Side-chain changes in a nanobody against a DUF2794 protein

The target is a DUF2794 domain-containing protein from Pseudomonadota, and the sequence may cover just one domain of it.

Target sequence: MSESETPQSQQAGGVIAFPSPAKTPTVTFDRRELAELLNLYGRMVALGEWRDYAIDFLKDKAQFSVYRRSSEVPLYRFVKDPALAKRQGAYSVVAATGLVLKRGPDLSRVLRVVDKRLSVVS

The binder is a nanobody of 117 residues.

Starting sequence: EVQLVESGGGLVQPGGSLRLSCVGSGRISDIDGNGWYRQAPGQEPEFLARILILDMTKYADSVKGRFTISRDLAKSTVYLQMDYLKPEDTAVYYCNAMRFEEGEEAWGQGTQVTVSS

Here is the predicted structure of the unmutated complex.
């Protein structure tokens, strides 16, 4: 698991040197995708189900990981893999076991597999 | 393109408080998040706090409970409220702004915070 909030070493001159000069191309979440992930995350935190998250932008995928506690393994990973967009769909939800719980082209539908709001009756 | 200017640093006694400001200008639309980092002489840069869209925040364990990140979108300003300051908080503090899809980051020039008796 990558820690995307860890800064790179600072260069002389007092400027924090994140990937600078040229940034290596990575897969990222756009603003709409980020909003959907954060909306779900906020609801699940409010329910007491999730306590922390991580975001990773990698060469071939972006992932949003959620944790119940500071554990070694995320409870779920929400993955965007553009290479799969023309096949089963770019988005997936992966459980701690590594099992893909849902894959598809529509992020909001893929996220429903873990959204407790849809089962709030108790 | 995006310019960021930090202010509010200075000399403060242990136990004191400071509020840092980071004013953005230029092309500031579609910013996905803002963050605060610090670097003491001879040390690696340290992440402190981040605020994303929907005001979703994250804090480093070293400052959780003492520092609060917030923002005023109308003023294009991000704040870091720092309470119960300790000598080990002495550093240059930097803010940034991020657009994730474009892979763009902008950084401020830094503001010095010195915590000393």
């Amino acid at each position: 698991m990558s820690e995307s909030e860890t800064p790179q070493s600072q260069q002389a001159g007092g400027v924090i040197a994140f990937p600078s000069p040229a940034k290596t191309p990575t897969v990222t979440f756009d603003r709409r995708e980020l909003a959907e992930l954060l909306n779900l995350y906020g609801r699940m935190v409010a329910l007491g189900e999730w306590r922390d998250y991580a975001i990773d932008f990698l060469k071939d995928k972006a992932q949003f990981s959620v944790y119940r506690r500071s554990s070694e393994v995320p409870l779920y990973r929400f993955v965007k893999d553009p290479a799969l967009a023309k096949r089963q769909g770019a988005y997936s939800v992966v459980a701690a076991t590594g099992l893909v719980l849902k894959r598809g082209p529509d992020l909001s539908r893929v996220l429903r597999v873990v959204d407790k709001r849809l089962s709030v009756v108790s | 393109e995006v310019q960021l200017v930090e202010s509010g640093g200075g000399l403060v006694q242990p136990g004191g408080s400071l509020r840092l400001s980071c004013v953005g200008s230029g092309r500031i639309s579609d910013i996905d998040g803002n963050g605060w980092y610090r670097q003491a002489p001879g040390q690696e840069p340290e992440f402190l706090a981040r605020i994303l869209i929907l005001d979703m925040t994250k804090y480093a364990d070293s400052v959780k409970g003492r520092f609060t990140i917030s923002r005023d979108l109308a003023k294009s300003t991000v704040y870091l409220q720092m309470d119960y300051l300790k000598p080990e908080d002495t550093a240059v503090y930097y803010c940034n702004a991020m657009r994730f899809e474009e892979g763009e980051e902008a950084w401020g020039q830094g503001t010095q915070v010195t915590v000393s008796s």

The site on the target includes a helical surface (R31, L34, A35, L38, N39, Y41), strand residues (D52, Y53, I55, F57) and loop residues nearer the N-terminus, among them E5, I16, F18, P19, T28 and D30. Numbering runs sequentially along each chain and follows no antibody scheme. Every structure and outcome here is computed, and none rests on a binding measurement. Each variant makes one change to the binder and is compared with the baseline, the best design up to that point.

1. Is the D32L variant an improvement over the baseline for binding the target? Prediction: No, it is a large step backward. In the starting design, D32 of CDR1 rests against the target's L34. Leucine might seem a natural partner for another leucine, but the variant cannot be placed on the target with confidence. The target's R31 is nearby, so removing a negative charge here is a plausible cause.

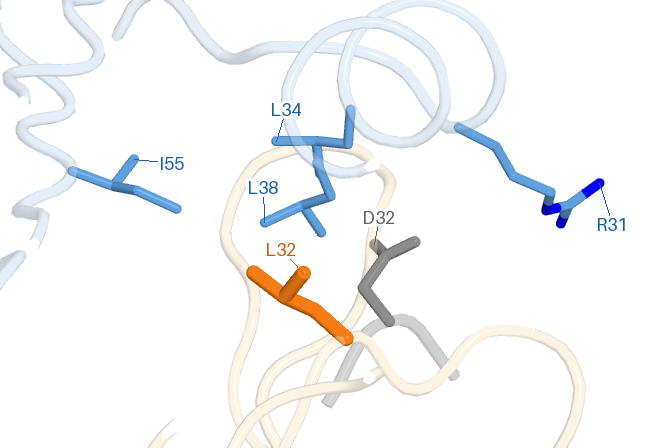
D32L is shown with the old side chain in gray, the new one in orange and the target's R31, L34, L38 and I55 in blue. These views use one predicted model apiece and draw its polar contacts as dashes; the description keeps to bonds found in a majority of the models.

2. Does L52M make this nanobody a better binder? Prediction: No, a much worse one. L52, in CDR2, lies against the target's L38 and Y53, whereas methionine yields no reliable model of the complex. Both side chains are hydrophobic, which suggests that leucine's branched shape fits this spot better than a longer, more flexible chain.

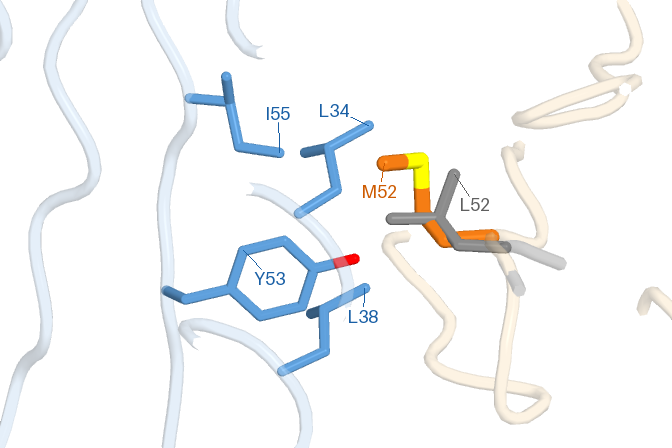
L52M is shown with the target's L34, L38, Y53 and I55.

3. If we introduce I31V, should we expect the binder to improve? Prediction: Yes, an improvement is expected. This CDR1 position only grazes the target's R31, before and after. The binder shifts, losing a hydrogen bond from its F100 backbone to the target's T28 and separating its E101 from the like-charged target D30. The weak contact at position 31 does not itself explain the gain. I31V joins the baseline.

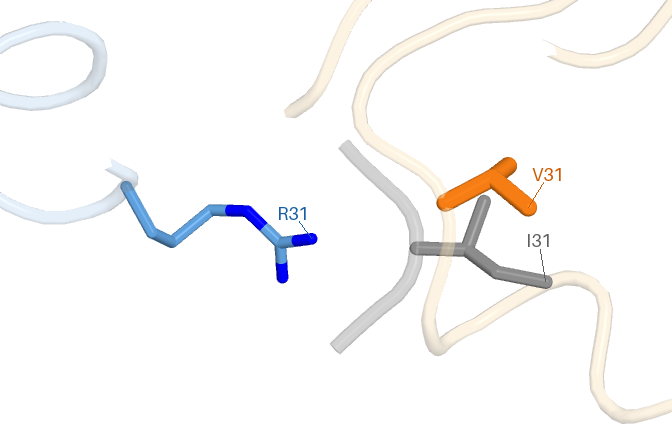
I31V is shown with the target's R31.

4. Is the S29A variant an improvement over the baseline? Prediction: No, it is on par. S29, in CDR1, brushes the target's R31, while alanine makes no consistent contact and the pose moves. The serine hydroxyl appears to contribute little, and the baseline keeps S29.

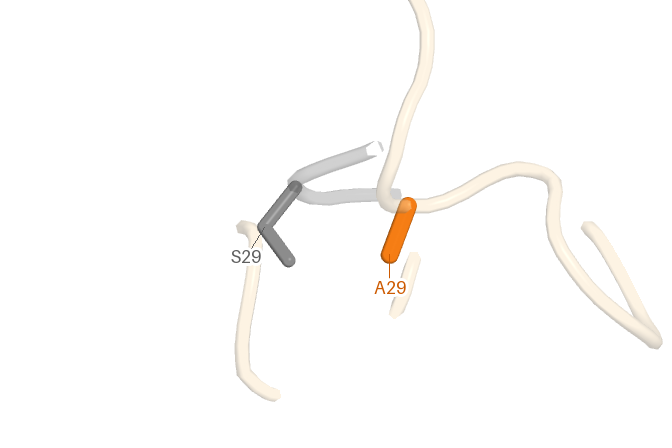
S29A is shown with no target residue close enough to draw.

5. Does L54F make a better binder? Prediction: No, a worse one. L54, in CDR2, sits against the target's L38 and N39. Phenylalanine keeps both contacts and adds the target's A35, and the binder's F100 regains its backbone hydrogen bond to the target's T28. These additions do not account for a decline, though a rigid ring may fit the helix less comfortably than leucine.

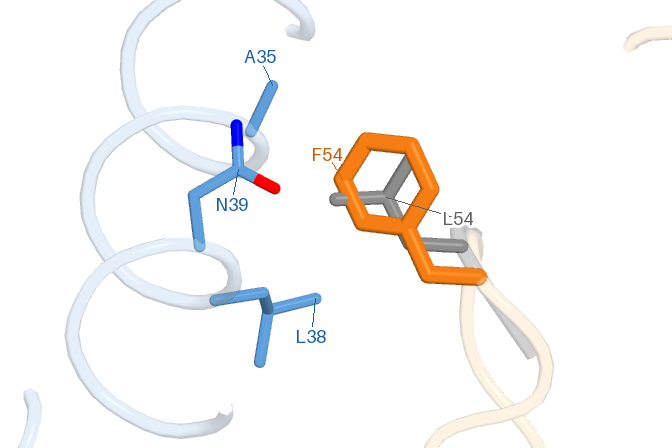
L54F is shown with the target's A35, L38 and N39.

6. If we introduce L54A, should we expect an improvement? Prediction: No, expect a steep decline. Alanine loses leucine's contact with the target's L38 and hardly reaches N39. As the binder moves, its M56 meets the target's Y53, but its D32 leaves the target's L34. A methyl group is probably too short to cover this part of the helix.

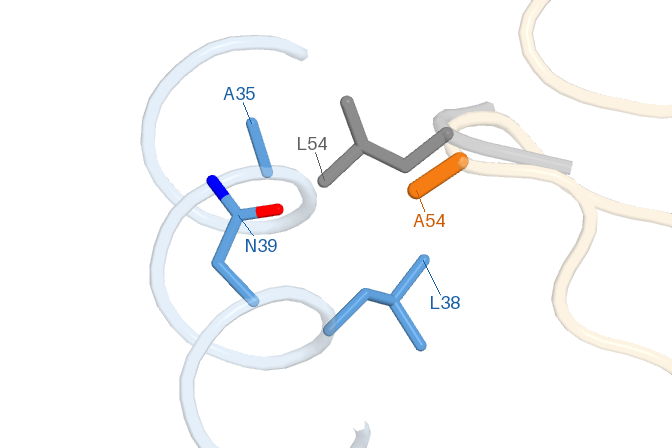
L54A is shown with the target's A35, L38 and N39.

7. Is the I53A variant an improvement over the baseline? Prediction: No, it falls far behind. The binder's I53, in CDR2, nestles among the target's R31, L34, A35 and L38, spanning two turns of helix. With alanine, no dependable binding pose emerges. Isoleucine likely serves as a hydrophobic anchor that so small a residue cannot replace.

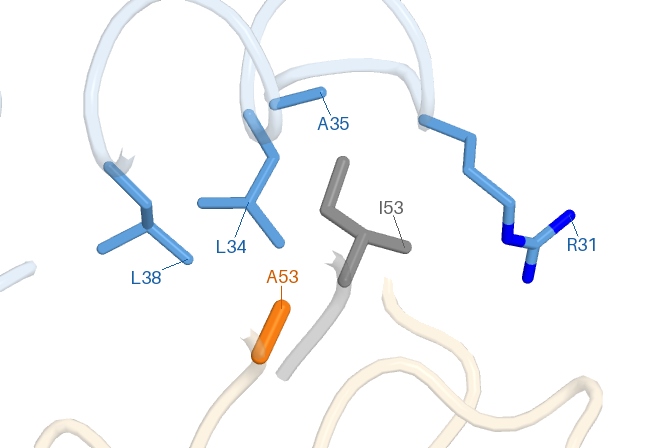
I53A is shown with the target's R31, L34, A35 and L38.

8. Does D32Q make a better binder? Prediction: No, a much worse one. In the current baseline, D32 forms a salt bridge with the target's R31 and touches L34. Neutral glutamine keeps L34 and reaches the target's F57, but the bridge is gone. The binder shifts, bringing its F100 against the target's D30 and R31. Its own D30 loses a backbone hydrogen bond to R31, its I53 leaves R31, and its L54 leaves the target's L38. Together with D32L, this points to a need for aspartate's charge, which polarity alone does not meet.

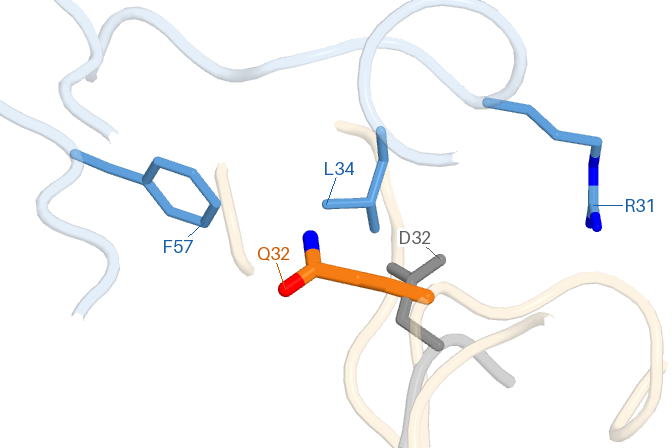
D32Q is shown with the target's R31, L34 and F57.

9. If we introduce E105L, should we expect an improvement? Prediction: No, expect a large decline. E105, in CDR3, lightly touches the target's P19 and S20, and leucine finds no lasting partner. The pose moves, placing the binder's E101 near the target's D30 again. These small differences leave the size of the loss unexplained, although an exposed position may favor a charged side chain over a greasy one.

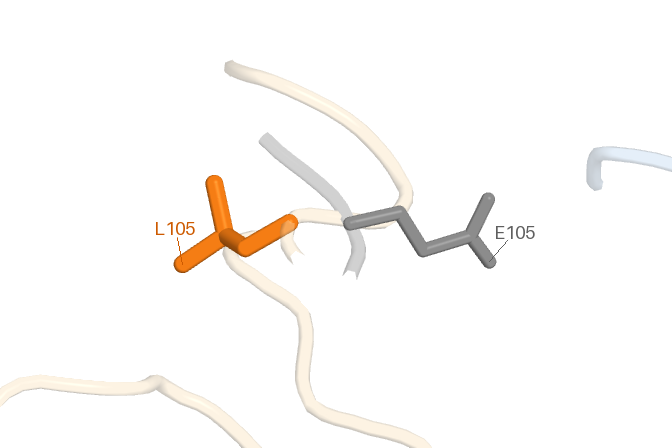
E105L is shown with the old binder laid onto the new pose and no target residue close enough to draw.

10. Is the V31Y variant an improvement over the baseline? Prediction: No, it is about level. Despite its size, tyrosine only skims the target's R31, as valine does. The binder resettles, and the backbone hydrogen bond to R31 passes from its D30 to its S29. Position 31 seems to have room for a ring but little use for one, and valine stays.

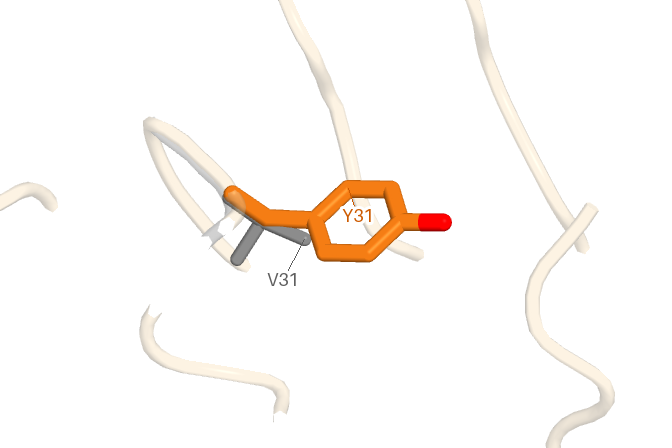
V31Y is shown with the old binder laid onto the new pose and no target residue near enough to appear.

11. Does M56V make a better binder? Prediction: Yes, a much better one. M56, in CDR2, contacts the target's L38 and Y41. Valine keeps both and adds the target's Y53. Being branched at the beta carbon, it probably offers a compact, less mobile surface that suits this hydrophobic patch. The gain comes even though the binder's E101 again approaches the target's D30. M56V joins I31V in the baseline.

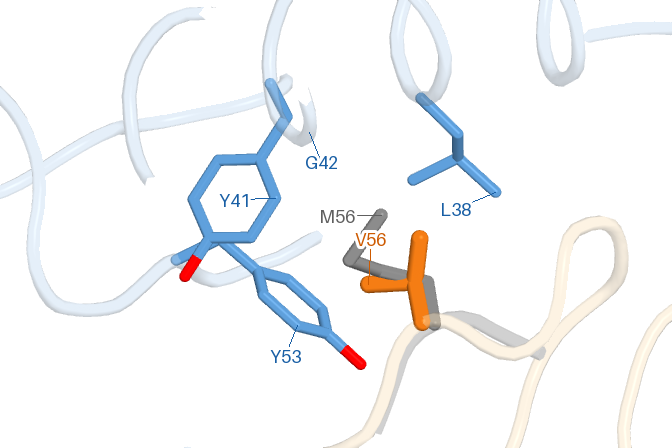
M56V is shown with the target's L38, Y41, G42 and Y53.

12. If we introduce L54T, should we expect an improvement? Prediction: No, expect a sharp decline. Threonine retains leucine's contact with the target's L38 but loses N39, and the pose shifts. The binder's E101 moves away from the target's D30, which is not enough to rescue the variant. Threonine is shorter and more polar than leucine, so it likely covers the helix less well.

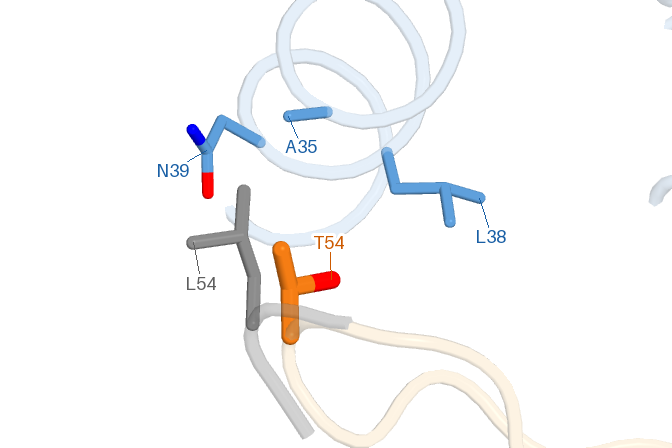
L54T is shown with the target's A35, L38 and N39.

13. Is the I53Y variant an improvement over the baseline? Prediction: No, it is a step backward. Tyrosine keeps isoleucine's contacts with the target's R31, L34, A35 and L38 and adds hydrogen bonds to the backbone of R31 and A35. However, the binder moves, and its L54 and W107 lose the target's N39 and P19, respectively. Accommodating the ring seems to cost more than the new bonds return.

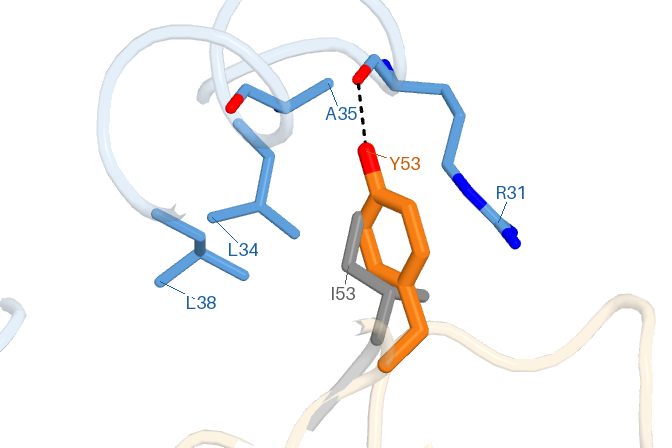
I53Y is shown with the target's R31, L34, A35 and L38.

14. Does V31Q make a better binder? Prediction: No, it is essentially no different. The pose shifts, but glutamine has the same marginal contact with the target's R31 as valine, which stays. Since valine, tyrosine and glutamine fare alike, neither small size nor polarity explains valine's earlier advantage over isoleucine.

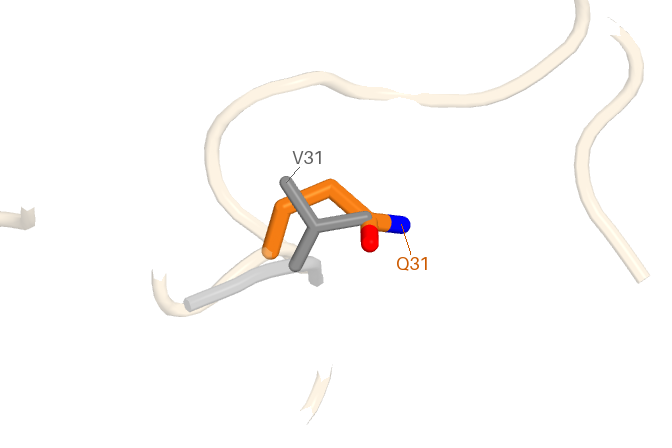
V31Q is shown with no target residue close enough to draw.

15. If we introduce V56G, should we expect an improvement? Prediction: No, expect a large decline. Glycine removes the side chain that meets the target's L38, Y41 and Y53, and the modelled binding position becomes uncertain. It probably leaves that patch uncovered and may also loosen CDR2. Shortening methionine to valine helps, but the benefit does not extend to having no side chain.

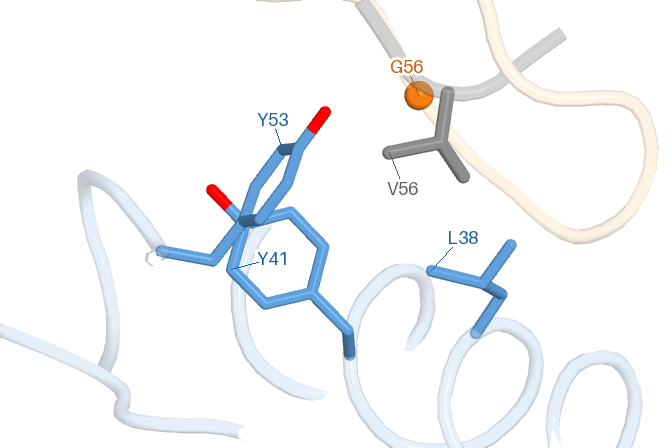
V56G is shown with the variant laid onto the earlier design's pose, beside the target's L38, Y41 and Y53.

16. Is the V56I variant an improvement over the baseline? Prediction: No, it is on par. The pose adjusts, and isoleucine meets the same target residues as valine: L38, Y41 and Y53. This supports the inference that the patch prefers a beta-branched hydrophobic residue and can accept one more carbon. The baseline keeps valine.

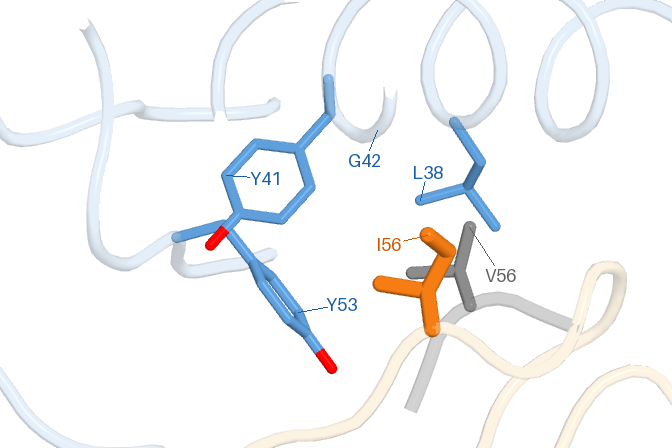
V56I is shown with the target's L38, Y41, G42 and Y53.

17. Does F100I make a better binder? Prediction: No, a worse one. F100, in CDR3, lies against the target's L34 and F57. Isoleucine holds only F57, and the binder shifts. The broad aromatic ring appears to bridge the target's helix and strand in a way the smaller side chain cannot.

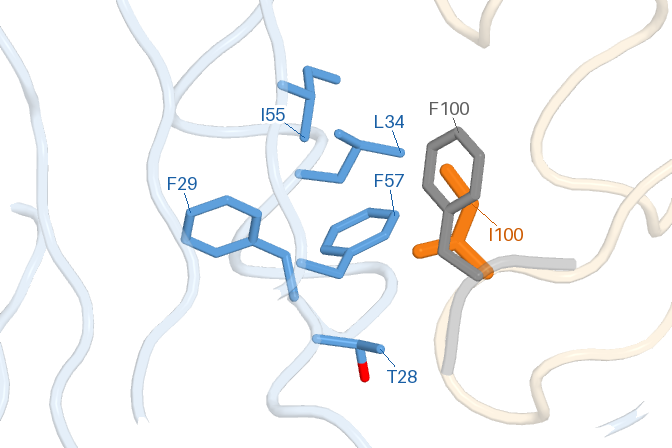
F100I is shown with the target's T28, F29, L34, I55 and F57.

18. If we introduce L54A now that the baseline carries V56, should we expect an improvement? Prediction: No, expect a decline. Leucine's close contacts with the target's L38 and N39 dwindle to faint touches. The loss is smaller than in variant 6, and this time the pose holds. V56 may steady the interface, but alanine still seems too short here.

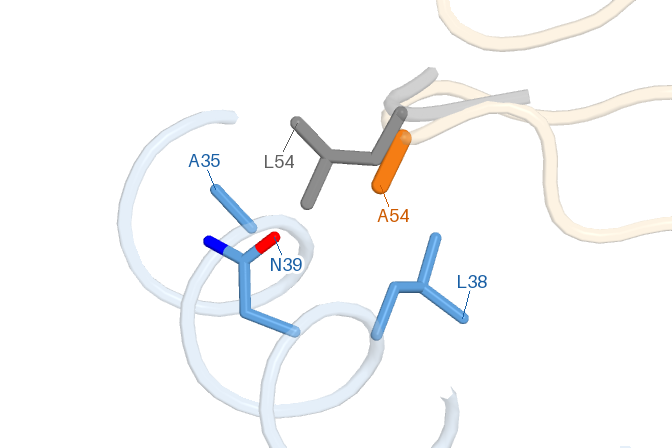
L54A is shown in the V56 background with the target's A35, L38 and N39.

19. Is the M98Q variant an improvement over the baseline? Prediction: No, it is comparable. Neither methionine nor glutamine at this CDR3 position makes steady contact with the target. Elsewhere, the binder's Q39 gains the target's I16 while its W107 loses the target's P19. With no direct contact at stake, the position appears to tolerate a polar residue. The baseline keeps M98.

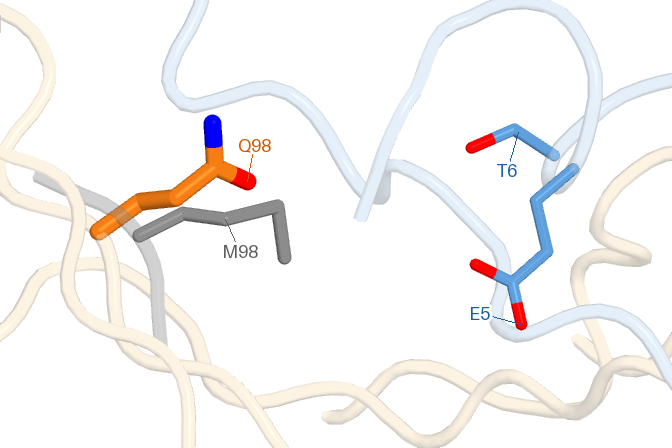
M98Q is shown with the target's E5 and T6.

The best design overall is variant 11, which carries I31V and M56V. It is predicted to be a far better binder than the starting design, and its interface is modelled with confidence.

Final sequence: EVQLVESGGGLVQPGGSLRLSCVGSGRISDVDGNGWYRQAPGQEPEFLARILILDVTKYADSVKGRFTISRDLAKSTVYLQMDYLKPEDTAVYYCNAMRFEEGEEAWGQGTQVTVSS

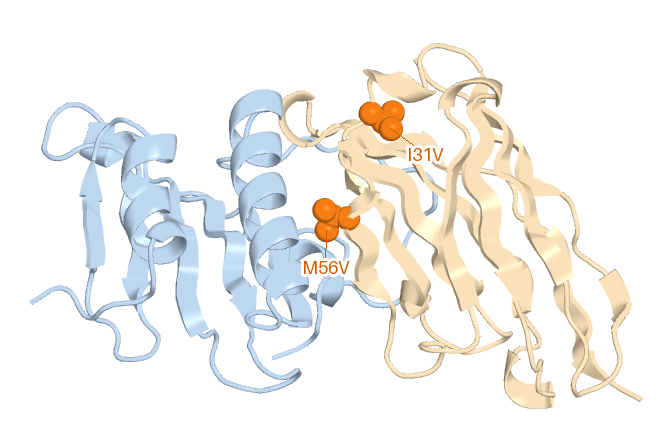
The whole final complex is shown with the target in pale blue, the binder in pale orange and the side chains that differ from the start as orange spheres.

The predictions favor a binder whose CDR2 lays well-fitted aliphatic side chains around the target's L38. That means leucine at 52 against the target's L38 and Y53, isoleucine at 53 along the helix from R31 to L38, leucine at 54 over L38 and N39, and valine or isoleucine at 56 against L38, Y41 and Y53. On either side of the target's L34, they favor aspartate at binder position 32, paired with the target's R31, and phenylalanine at 100, reaching the target's F57.

The final model also has the binder's K58 forming a salt bridge with the target's D52, and framework residues P45, F47 and W107 meeting the target's N-terminal stretch, though no variant tests these positions. Binder positions 29 and 98 tolerate the changes tried, and position 31 does about equally well with valine, tyrosine or glutamine.

The predictions disfavor neutral replacements at 32, methionine at 52 or 56, small residues at 53 or 54, glycine at 56, and isoleucine at 100. They also disfavor aromatic rings at 53 or 54, even though these add contacts, and leucine in place of E105, even though that residue hardly meets the target.